# A nanobody against a DUF1579 protein

The target is a DUF1579 domain-containing protein from Rhodanobacteraceae, and the sequence may represent just one domain of it. The binding site consists mainly of β-strands and their adjoining loops.

Target sequence: MKTCTLWRVILVATISFVAQNVAVAQSLNAPLLDRLTGTWVLRGDIAGKSVTHDIVAQWVLAHQYIQIHETSRSRTAAGAPEYDAIVYIGWNPDLKQYSCLWLDSTGGNGLVGTAFGHAESNPAELAFIWSGKNGDPSLSNTFAYDRATDSWRWTIDNIDKGRHRSFANVKLTRQ

Starting nanobody (VHH): QVQLQESGGGLVQPGGSLRLSCAASGTTSGWIMAGWYRQAPGKERELVASIFGAIFKEYAESVEGRFTISRDNVKNTLYLQMNSLKPEDTAMYYCRDFLSNSWGQGTQVTVSS

Computed backbone of the complex, before any changes:
Amino acid sequence: MKTCTLWRVILVATISFVAQNVAVAQSLNAPLLDRLTGTWVLRGDIAGKSVTHDIVAQWVLAHQYIQIHETSRSRTAAGAPEYDAIVYIGWNPDLKQYSCLWLDSTGGNGLVGTAFGHAESNPAELAFIWSGKNGDPSLSNTFAYDRATDSWRWTIDNIDKGRHRSFANVKLTRQ
Amino acid sequence: QVQLQESGGGLVQPGGSLRLSCAASGTTSGWIMAGWYRQAPGKERELVASIFGAIFKEYAESVEGRFTISRDNVKNTLYLQMNSLKPEDTAMYYCRDFLSNSWGQGTQVTVSS
């Protein structure tokens, strides 16, 4: 009788250890990213061309990442969006900054080593910078939040030797 | 690491045409944002043309209407078609992938009679 009781206790303790060691994905607490979620209409200029794009931004993968899906309203002759992109934003805890993975319909080389944009934490904007290996900025993509209107200004600049040239200037308003 | 290599430069008469190519190897973002720069001796490097998403193209005022940027995603190649070339277009031409901040080694274009 004592040996059967001991085996039952060992089995229960083993189950408890397995349950205690199951890791749960950490939710990202980012109030500024919470403001980005929703359905948006993007309007403004890209390369001097007036555009209207649709955006759906949402928390995904256990609230660890923001996914942004952007599609142009303009279509190719085949009926596909002329521009179609998926962007992921997540936190890099080692560098204490956001990272941005930008994928769009112009792909061609697969998902083999990608260049991430990085943005320092800021209460009102996500200023993503691409710098490559040498650390010199080449591209900025800045999402600036206007709390008074609950809207975003999105700007894209080309950068060479610290000189900025505006490429896109668009506004996001809730649908 | 993205490796970029230009080709198609050379000597051409005023009014002539050249097509520059930029082949990419290694990992790329699929040319989401790419461009052509040029640098003449003693001058600052300048952006000549850029392309974003296959359809958004921008040109320096000095080349508008004469130069065309394009891409072939199957060949992973960026192009610059240069028509009605002028002596002022003489420069070393470089391609750039903006997301990886990768540059090619350059190809010389010389426009002279």
């Amino acid at each position: 009788m004592k040996t059967c009781t001991l085996w039952r206790v060992i089995l229960v303790a083993t189950i408890s250890f397995v349950a205690q060691n199951v890791a749960v994905a950490q939710s990202l607490n980012a109030p500024l990213l919470d403001r980005l979620t929703g359905t948006w209409v993007l309007r403004g200029d890209i390369a001097g061309k007036s555009v209207t794009h649709d955006i759906v931004a949402q928390w995904v993968l256990a609230h660890q990442y923001i996914q942004i899906h952007e599609t142009s309203r303009s279509r190719t002759a085949a009926g596909a969006p002329e521009y179609d992109a998926i962007v992921y934003i997540g936190w890099n805890p080692d560098l204490k900054q956001y990272s941005c993975l930008w994928l769009d319909s112009t792909g061609g080389n697969g998902l083999v080593g990608t260049a991430f944009g990085h943005a320092e934490s800021n209460p009102a904007e996500l200023a993503f910078i691409w710098s490559g290996k040498n650390g010199d900025p080449s591209l900025s993509n800045t999402f600036a939040y206007d709390r008074a209107t609950d809207s975003w200004r999105w700007t894209i600049d080309n950068i060479d030797k610290g000189r900025h040239r505006s490429f896109a200037n668009v506004k996001l308003t809730r649908q | 690491q993205v490796q970029l290599q230009e080709s198609g430069g050379g000597l051409v008469q005023p009014g002539g045409s050249l097509r520059l190519s930029c082949a990419a190897s290694g990992t790329t973002s699929g040319w989401i944002m790419a461009g052509w720069y040029r640098q003449a001796p003693g001058k600052e490097r300048e952006l000549v043309a850029s392309i974003f998403g296959a359809i958004f193209k921008e040109y320096a005022e000095s080349v508008e209407g004469r130069f065309t940027i394009s891409r072939d995603n199957v060949k992973n190649t960026l192009y610059l078609q240069m028509n009605s070339l002028k002596p002022e277009d003489t420069a070393m031409y470089y391609c750039r992938d903006f997301l990886s901040n990768s540059w090619g080694q350059g190809t010389q274009v010389t426009v002279s009679s």

Numbering is sequential along each chain and follows no antibody scheme. All structures and binding effects here are inferred by computation, not observed. Each step is compared with the parent sequence, the best design up to that point.

## The CDRs along the strands

Step 1 combines Lys57Asn in CDR2 with Arg96Lys in CDR3. Lys57 only grazes target Ala47, while Arg96 rests against Ser138 and hydrogen-bonds to the Ile159 backbone. Predicted affinity is far lower, and the parent stays. The variant cannot be placed reliably on the target. Lysine may lack the reach and bonding geometry of arginine, but the two substitutions cannot be separated.

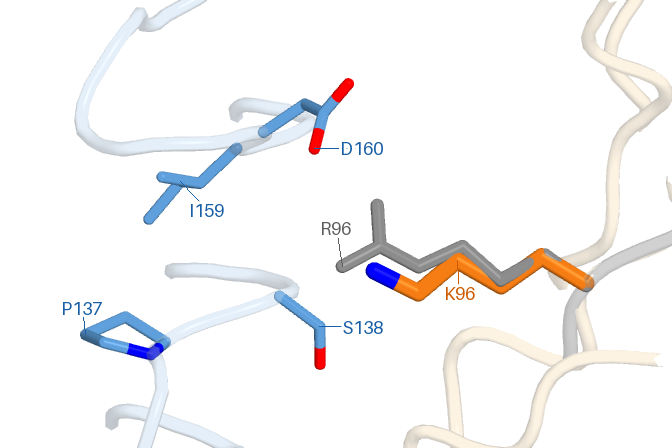
Arg96Lys, overlaid on the parent's pose near target Pro137, Ser138, Ile159 and Asp160, with the old side chain gray, the new one orange and target residues blue. In every panel, a dashed line is a polar contact in that particular model; only those that persist from model to model count as bonds in the text.

Step 2 makes Ile32Asn in CDR1, where isoleucine lies against target Trp102 and Asp104. Predicted affinity is about the same, and Ile32 is retained. Asparagine only brushes these residues, Thr106 and Gly107, which suggests that the original packing contributes little.

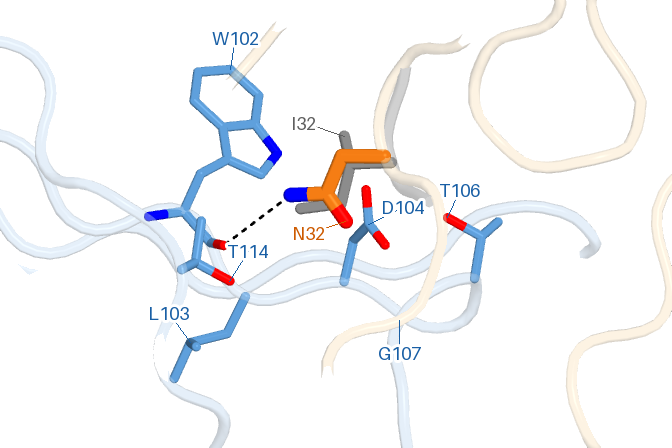
Ile32Asn beside target Trp102, Asp104, Thr106 and Gly107.

Step 3 pairs Gly30Arg in CDR1 with Phe98Gly in CDR3. Gly30 skims target Gly107 and Gly108; Phe98 contacts Asn158 and hydrogen-bonds through its backbone to Ser138. The pair is computed to be highly unfavorable and is dropped. No dependable binding mode emerges. Arginine might crowd the target loop, or glycine might loosen CDR3 and leave a gap.

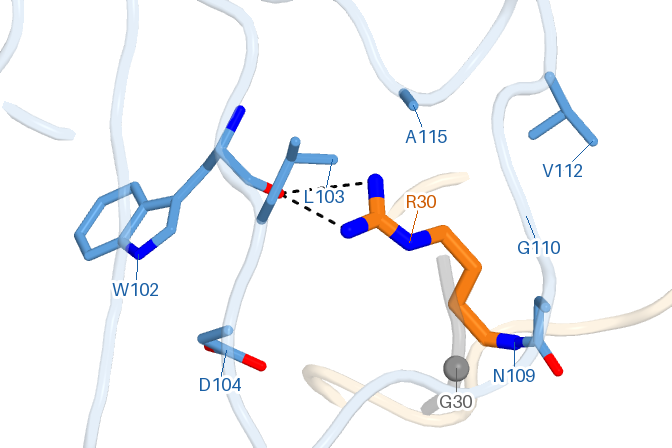
Gly30Arg near target Trp102, Asp104, Asn109 and Val112.

Step 4 introduces Met33Val in CDR1 and Phe52Asp in CDR2. Met33 sits on target Leu139, Asn158 and Phe167, and Phe52 on Tyr83 and Phe167. Together they are predicted to destabilize the complex severely, so neither is kept. The variant's position is uncertain. Shortening one hydrophobic side chain and placing a charge among aromatic rings could each be costly.

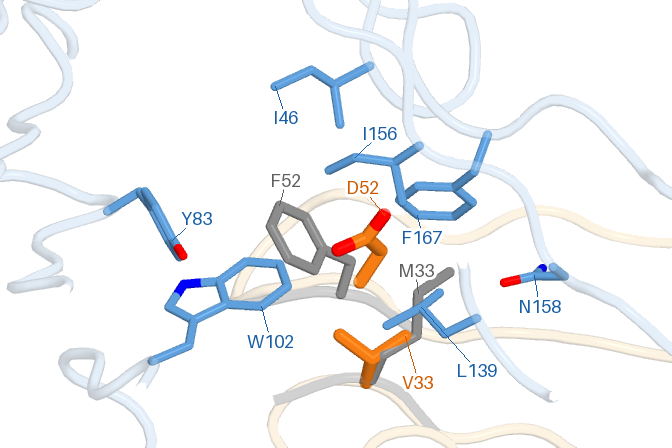
Met33Val and Phe52Asp, overlaid on the parent's pose near target Tyr83, Leu139, Asn158 and Phe167.

Step 5 tests Glu58Ala in CDR2, where glutamate lies against target Ala47 and Phe167. The substitution is expected to enhance affinity and enters the parent sequence. Alanine keeps both neighbors. Elsewhere, binder Glu44 gains a salt bridge to Arg163, Leu47 meets Asn158, and Phe56 reaches Phe167. Removing a carboxylate from this nonpolar spot probably avoids the cost of stripping away its water and lets nearby residues settle.

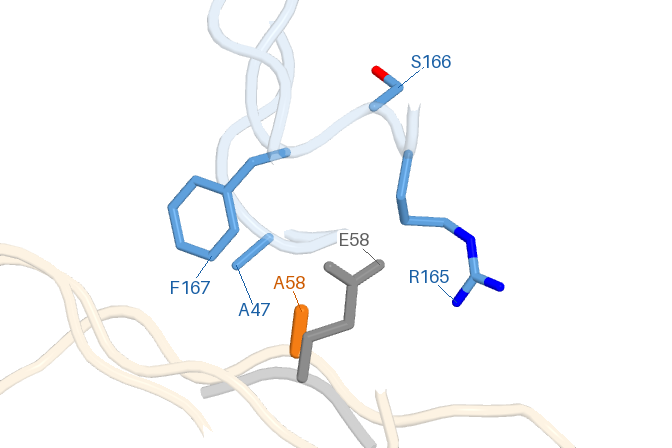
Glu58Ala next to target Ala47, Arg165 and Phe167.

## CDR3 around target Leu139

Step 6 makes Leu99Phe, at a residue that contacts target Trp130 and Leu139. This is computed to be favorable and is carried forward. Phenylalanine keeps those partners and extends to Trp102 and Ala115, so the larger ring likely fills the hydrophobic space better. Binder Phe52 also gains contact with Ile156 and Ser100 with Thr114, while Ala54 leaves Thr106 and Asn101 loses a hydrogen bond to Asn134.

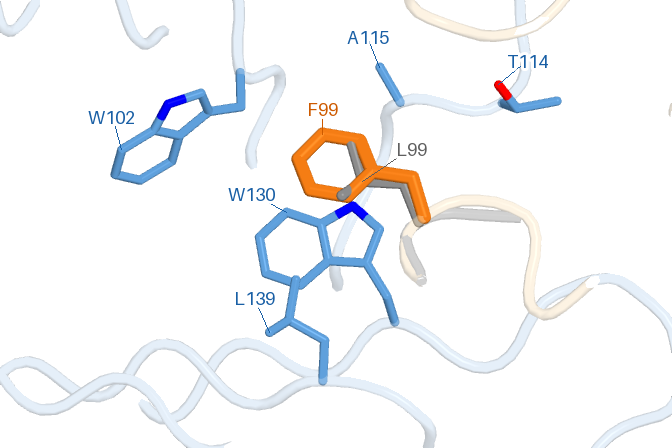
Leu99Phe among target Trp102, Ala115, Trp130 and Leu139.

Step 7 is Phe98His. In the current parent, Phe98 lies against target Ser138, Leu139 and Asn158, with its backbone bonded to Ser138. Predicted affinity is essentially unchanged, and Phe98 remains. Histidine preserves the backbone bond and gives up the Leu139 contact, but hydrogen-bonds to Asn158. These changes may offset each other, making either ring suitable for this partly polar surface.

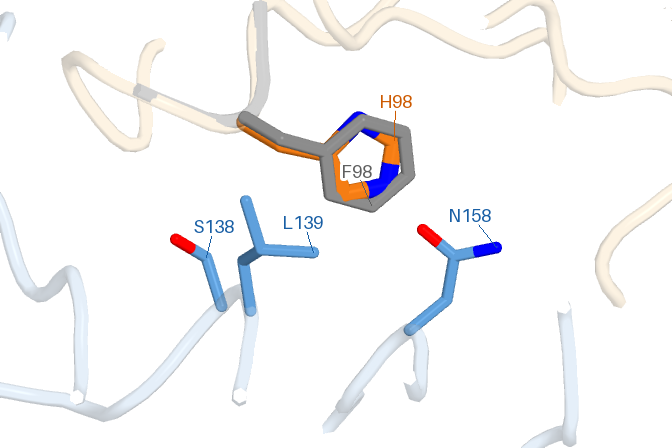
Phe98His with target Ser138, Leu139 and Asn158.

## The surface around target Phe167 and Tyr83

Step 8 introduces Met33Gly, where methionine now covers target Leu139 and Phe167. The substitution is expected to reduce affinity and is set aside. Glycine makes no lasting contact with the target, probably leaving hydrophobic surface unfilled.

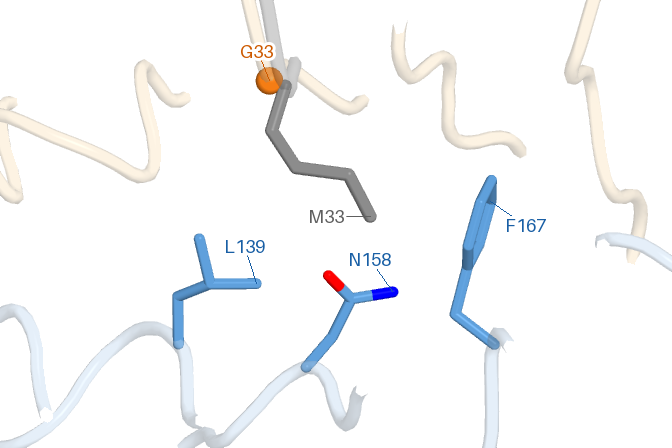
Met33Gly near target Leu139, Asn158 and Phe167.

Step 9 tries Ala58Val at the contact with target Ala47 and Phe167. Predicted affinity is lower, so alanine stays. Valine touches the same residues; binder Ser50 gains a hydrogen bond to Asn158, and Phe52 loses Ile156. These contacts offer no clear explanation. Since alanine is computed to outperform both glutamate and valine, space here may simply be limited.

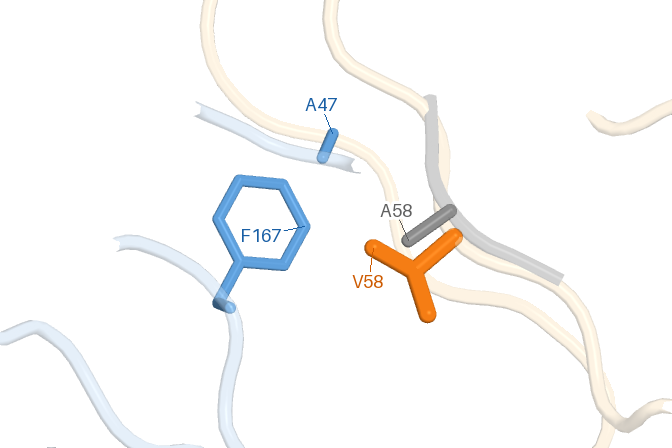
Ala58Val against target Ala47 and Phe167.

Step 10 combines Met33Phe with Gly53Ala in CDR2. Met33 contacts target Leu139 and Phe167, while Gly53 lightly touches Tyr83, Asp104 and Thr106. The pair is predicted to stabilize the complex, and both join the parent sequence. Phe33 spans Leu139, Ile156, Asn158 and Phe167, and Ala53 rests on Tyr83. Among other shifts, the binder's Thr28 backbone bonds to Asn109, while Phe52 loses Ile156 and Phe56 loses His53 and Tyr83. Fuller hydrophobic packing is a plausible reason, though neither substitution can be credited alone.

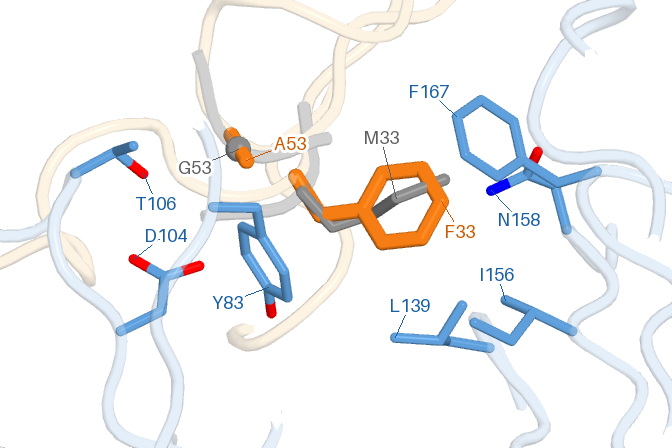
Met33Phe and Gly53Ala with target Tyr83, Leu139, Ile156, Asn158 and Phe167.

Step 11 makes Ala53Leu, where the alanine methyl meets target Tyr83. Predicted affinity is much lower, and Ala53 is retained. Leucine reaches Asp104 and Thr106 as well as Tyr83, and binder Phe56 regains Tyr83. However, Ile32 loses Asp104, Phe56 loses Val51, and the Thr28 backbone bond to Asn109 disappears. The bulkier side chain probably wedges against polar residues and displaces the surrounding loops.

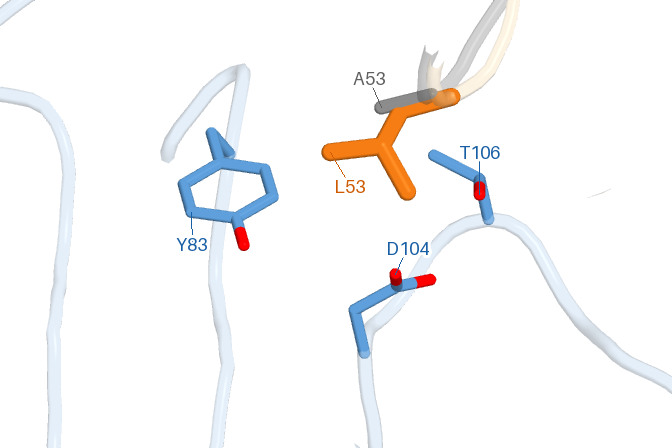
Ala53Leu facing target Tyr83, Asp104 and Thr106.

## Loop contacts across the site

Step 12 tests Ser29Phe in CDR1, where serine has only glancing contact with target Gly107, Asn109, Val112 and Thr114. The substitution is computed to be roughly neutral and is not adopted. The ring merely skims Gly108 and Asn109, apparently finding no pocket. Binder Thr28 again loses its backbone bond to Asn109, suggesting that this bond is dispensable.

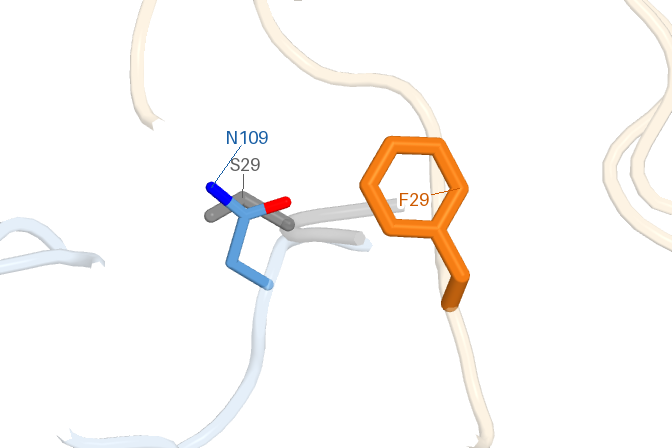
Ser29Phe near target Asn109, with the parent overlaid on the variant's pose.

Step 13 is Arg96Gln, at the CDR3 residue that contacts target Ser138 and bonds to the Ile159 backbone. It is predicted to destabilize the complex, so arginine stays. Glutamine lacks that bond and hardly reaches Ser138. Binder Phe33 also loses Asn158, and Phe98 no longer packs against Ser138. Arginine's long side chain and guanidinium group may anchor this region, which would also fit the result with lysine in step 1.

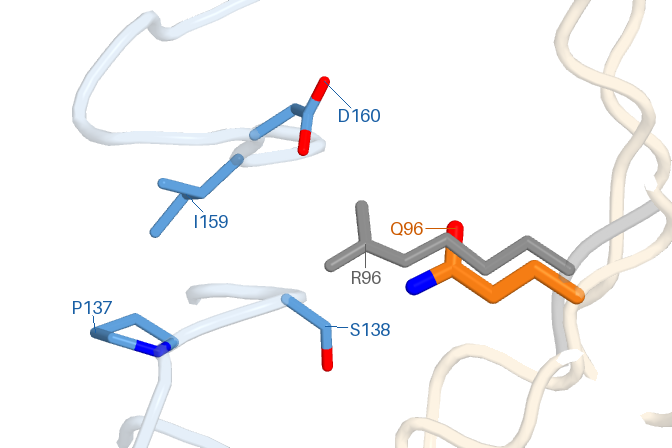
Arg96Gln beside target Pro137, Ser138, Ile159 and Asp160.

Step 14 introduces Ile55Thr in CDR2, where isoleucine leans on target Glu82. No appreciable change in affinity is expected, and the parent is kept. Threonine leaves Glu82 and just grazes Lys49. A hydrophobic contact with a charged loop residue probably offers little to lose.

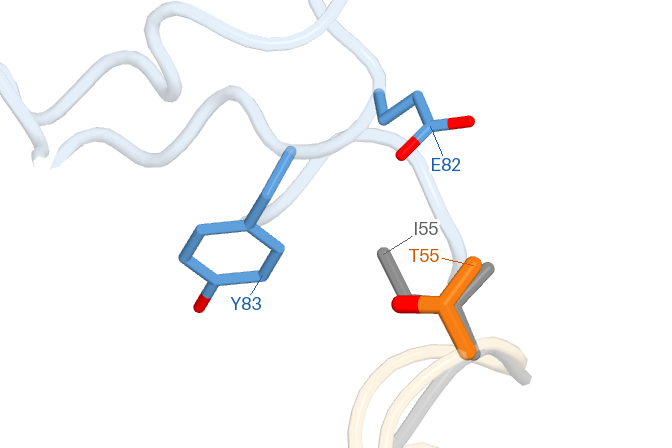
Ile55Thr near target Glu82 and Tyr83.

Step 15 pairs Phe52Asp with Asn101Ser in CDR3. Phe52 sits among target Tyr83, Trp102 and Phe167. Asn101 contacts Ser131 and Ser138 and hydrogen-bonds to Asn134 and the backbones of Ser131 and Asp136. The combination is expected to reduce affinity sharply and is discarded. The model yields no trustworthy arrangement of the complex. Aspartate seems ill suited to the aromatic cluster, as in step 4, but it is never tested alone, and the shorter serine could also disrupt hydrogen bonds.

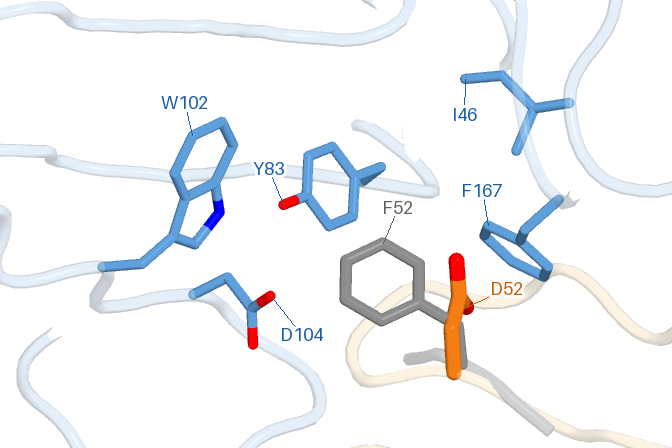
Phe52Asp near target Ile46, Tyr83, Trp102 and Phe167.

## The resulting interface

The best design comes from step 10 and carries Met33Phe, Gly53Ala, Glu58Ala and Leu99Phe. Its predicted affinity is far higher than that of the starting nanobody, and its interface is modelled with confidence.

Final sequence: QVQLQESGGGLVQPGGSLRLSCAASGTTSGWIFAGWYRQAPGKERELVASIFAAIFKAYAESVEGRFTISRDNVKNTLYLQMNSLKPEDTAMYYCRDFFSNSWGQGTQVTVSS

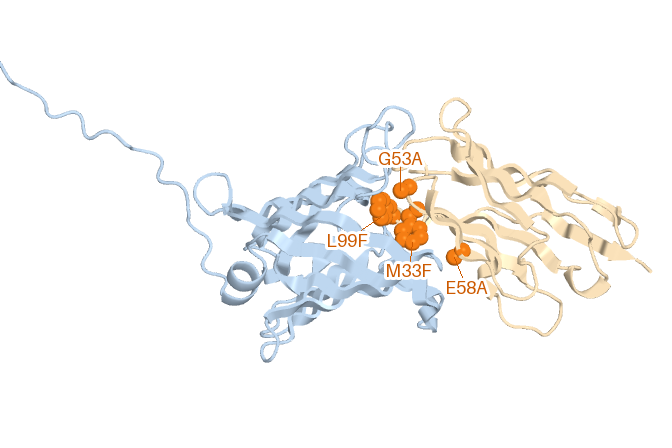
The final complex, with the target pale blue, the binder pale orange and side chains that differ from the start as orange spheres.

## What this target wants from a binder

The predictions favor large hydrophobic side chains over the target's nonpolar strand surface. Binder Phe99 covers Trp130 and Leu139, with direct support from a single substitution. Phe33 covers Leu139, Ile156 and Phe167, and Phe52 sits among Tyr83, Trp102 and Phe167, though the evidence for these two rings comes from paired substitutions. Next to them, the predictions favor small residues: alanine at binder position 58, and alanine rather than leucine at 53.

On the polar side, they favor Arg96 reaching the target's Ile159 backbone, and accept either phenylalanine or histidine at binder position 98. The hydrogen bonds of binder Asn101 and the framework salt bridges, Glu44 to target Arg163 and Arg45 to target Asp160, appear in the final model but are not tested individually. Binder positions 29, 32 and 55 tolerate the substitutions tried.

In the binder, the predictions argue against glycine at 33, a bulky residue at 53, glutamate or valine at 58, a shorter side chain at 96 and, less certainly, aspartate at 52.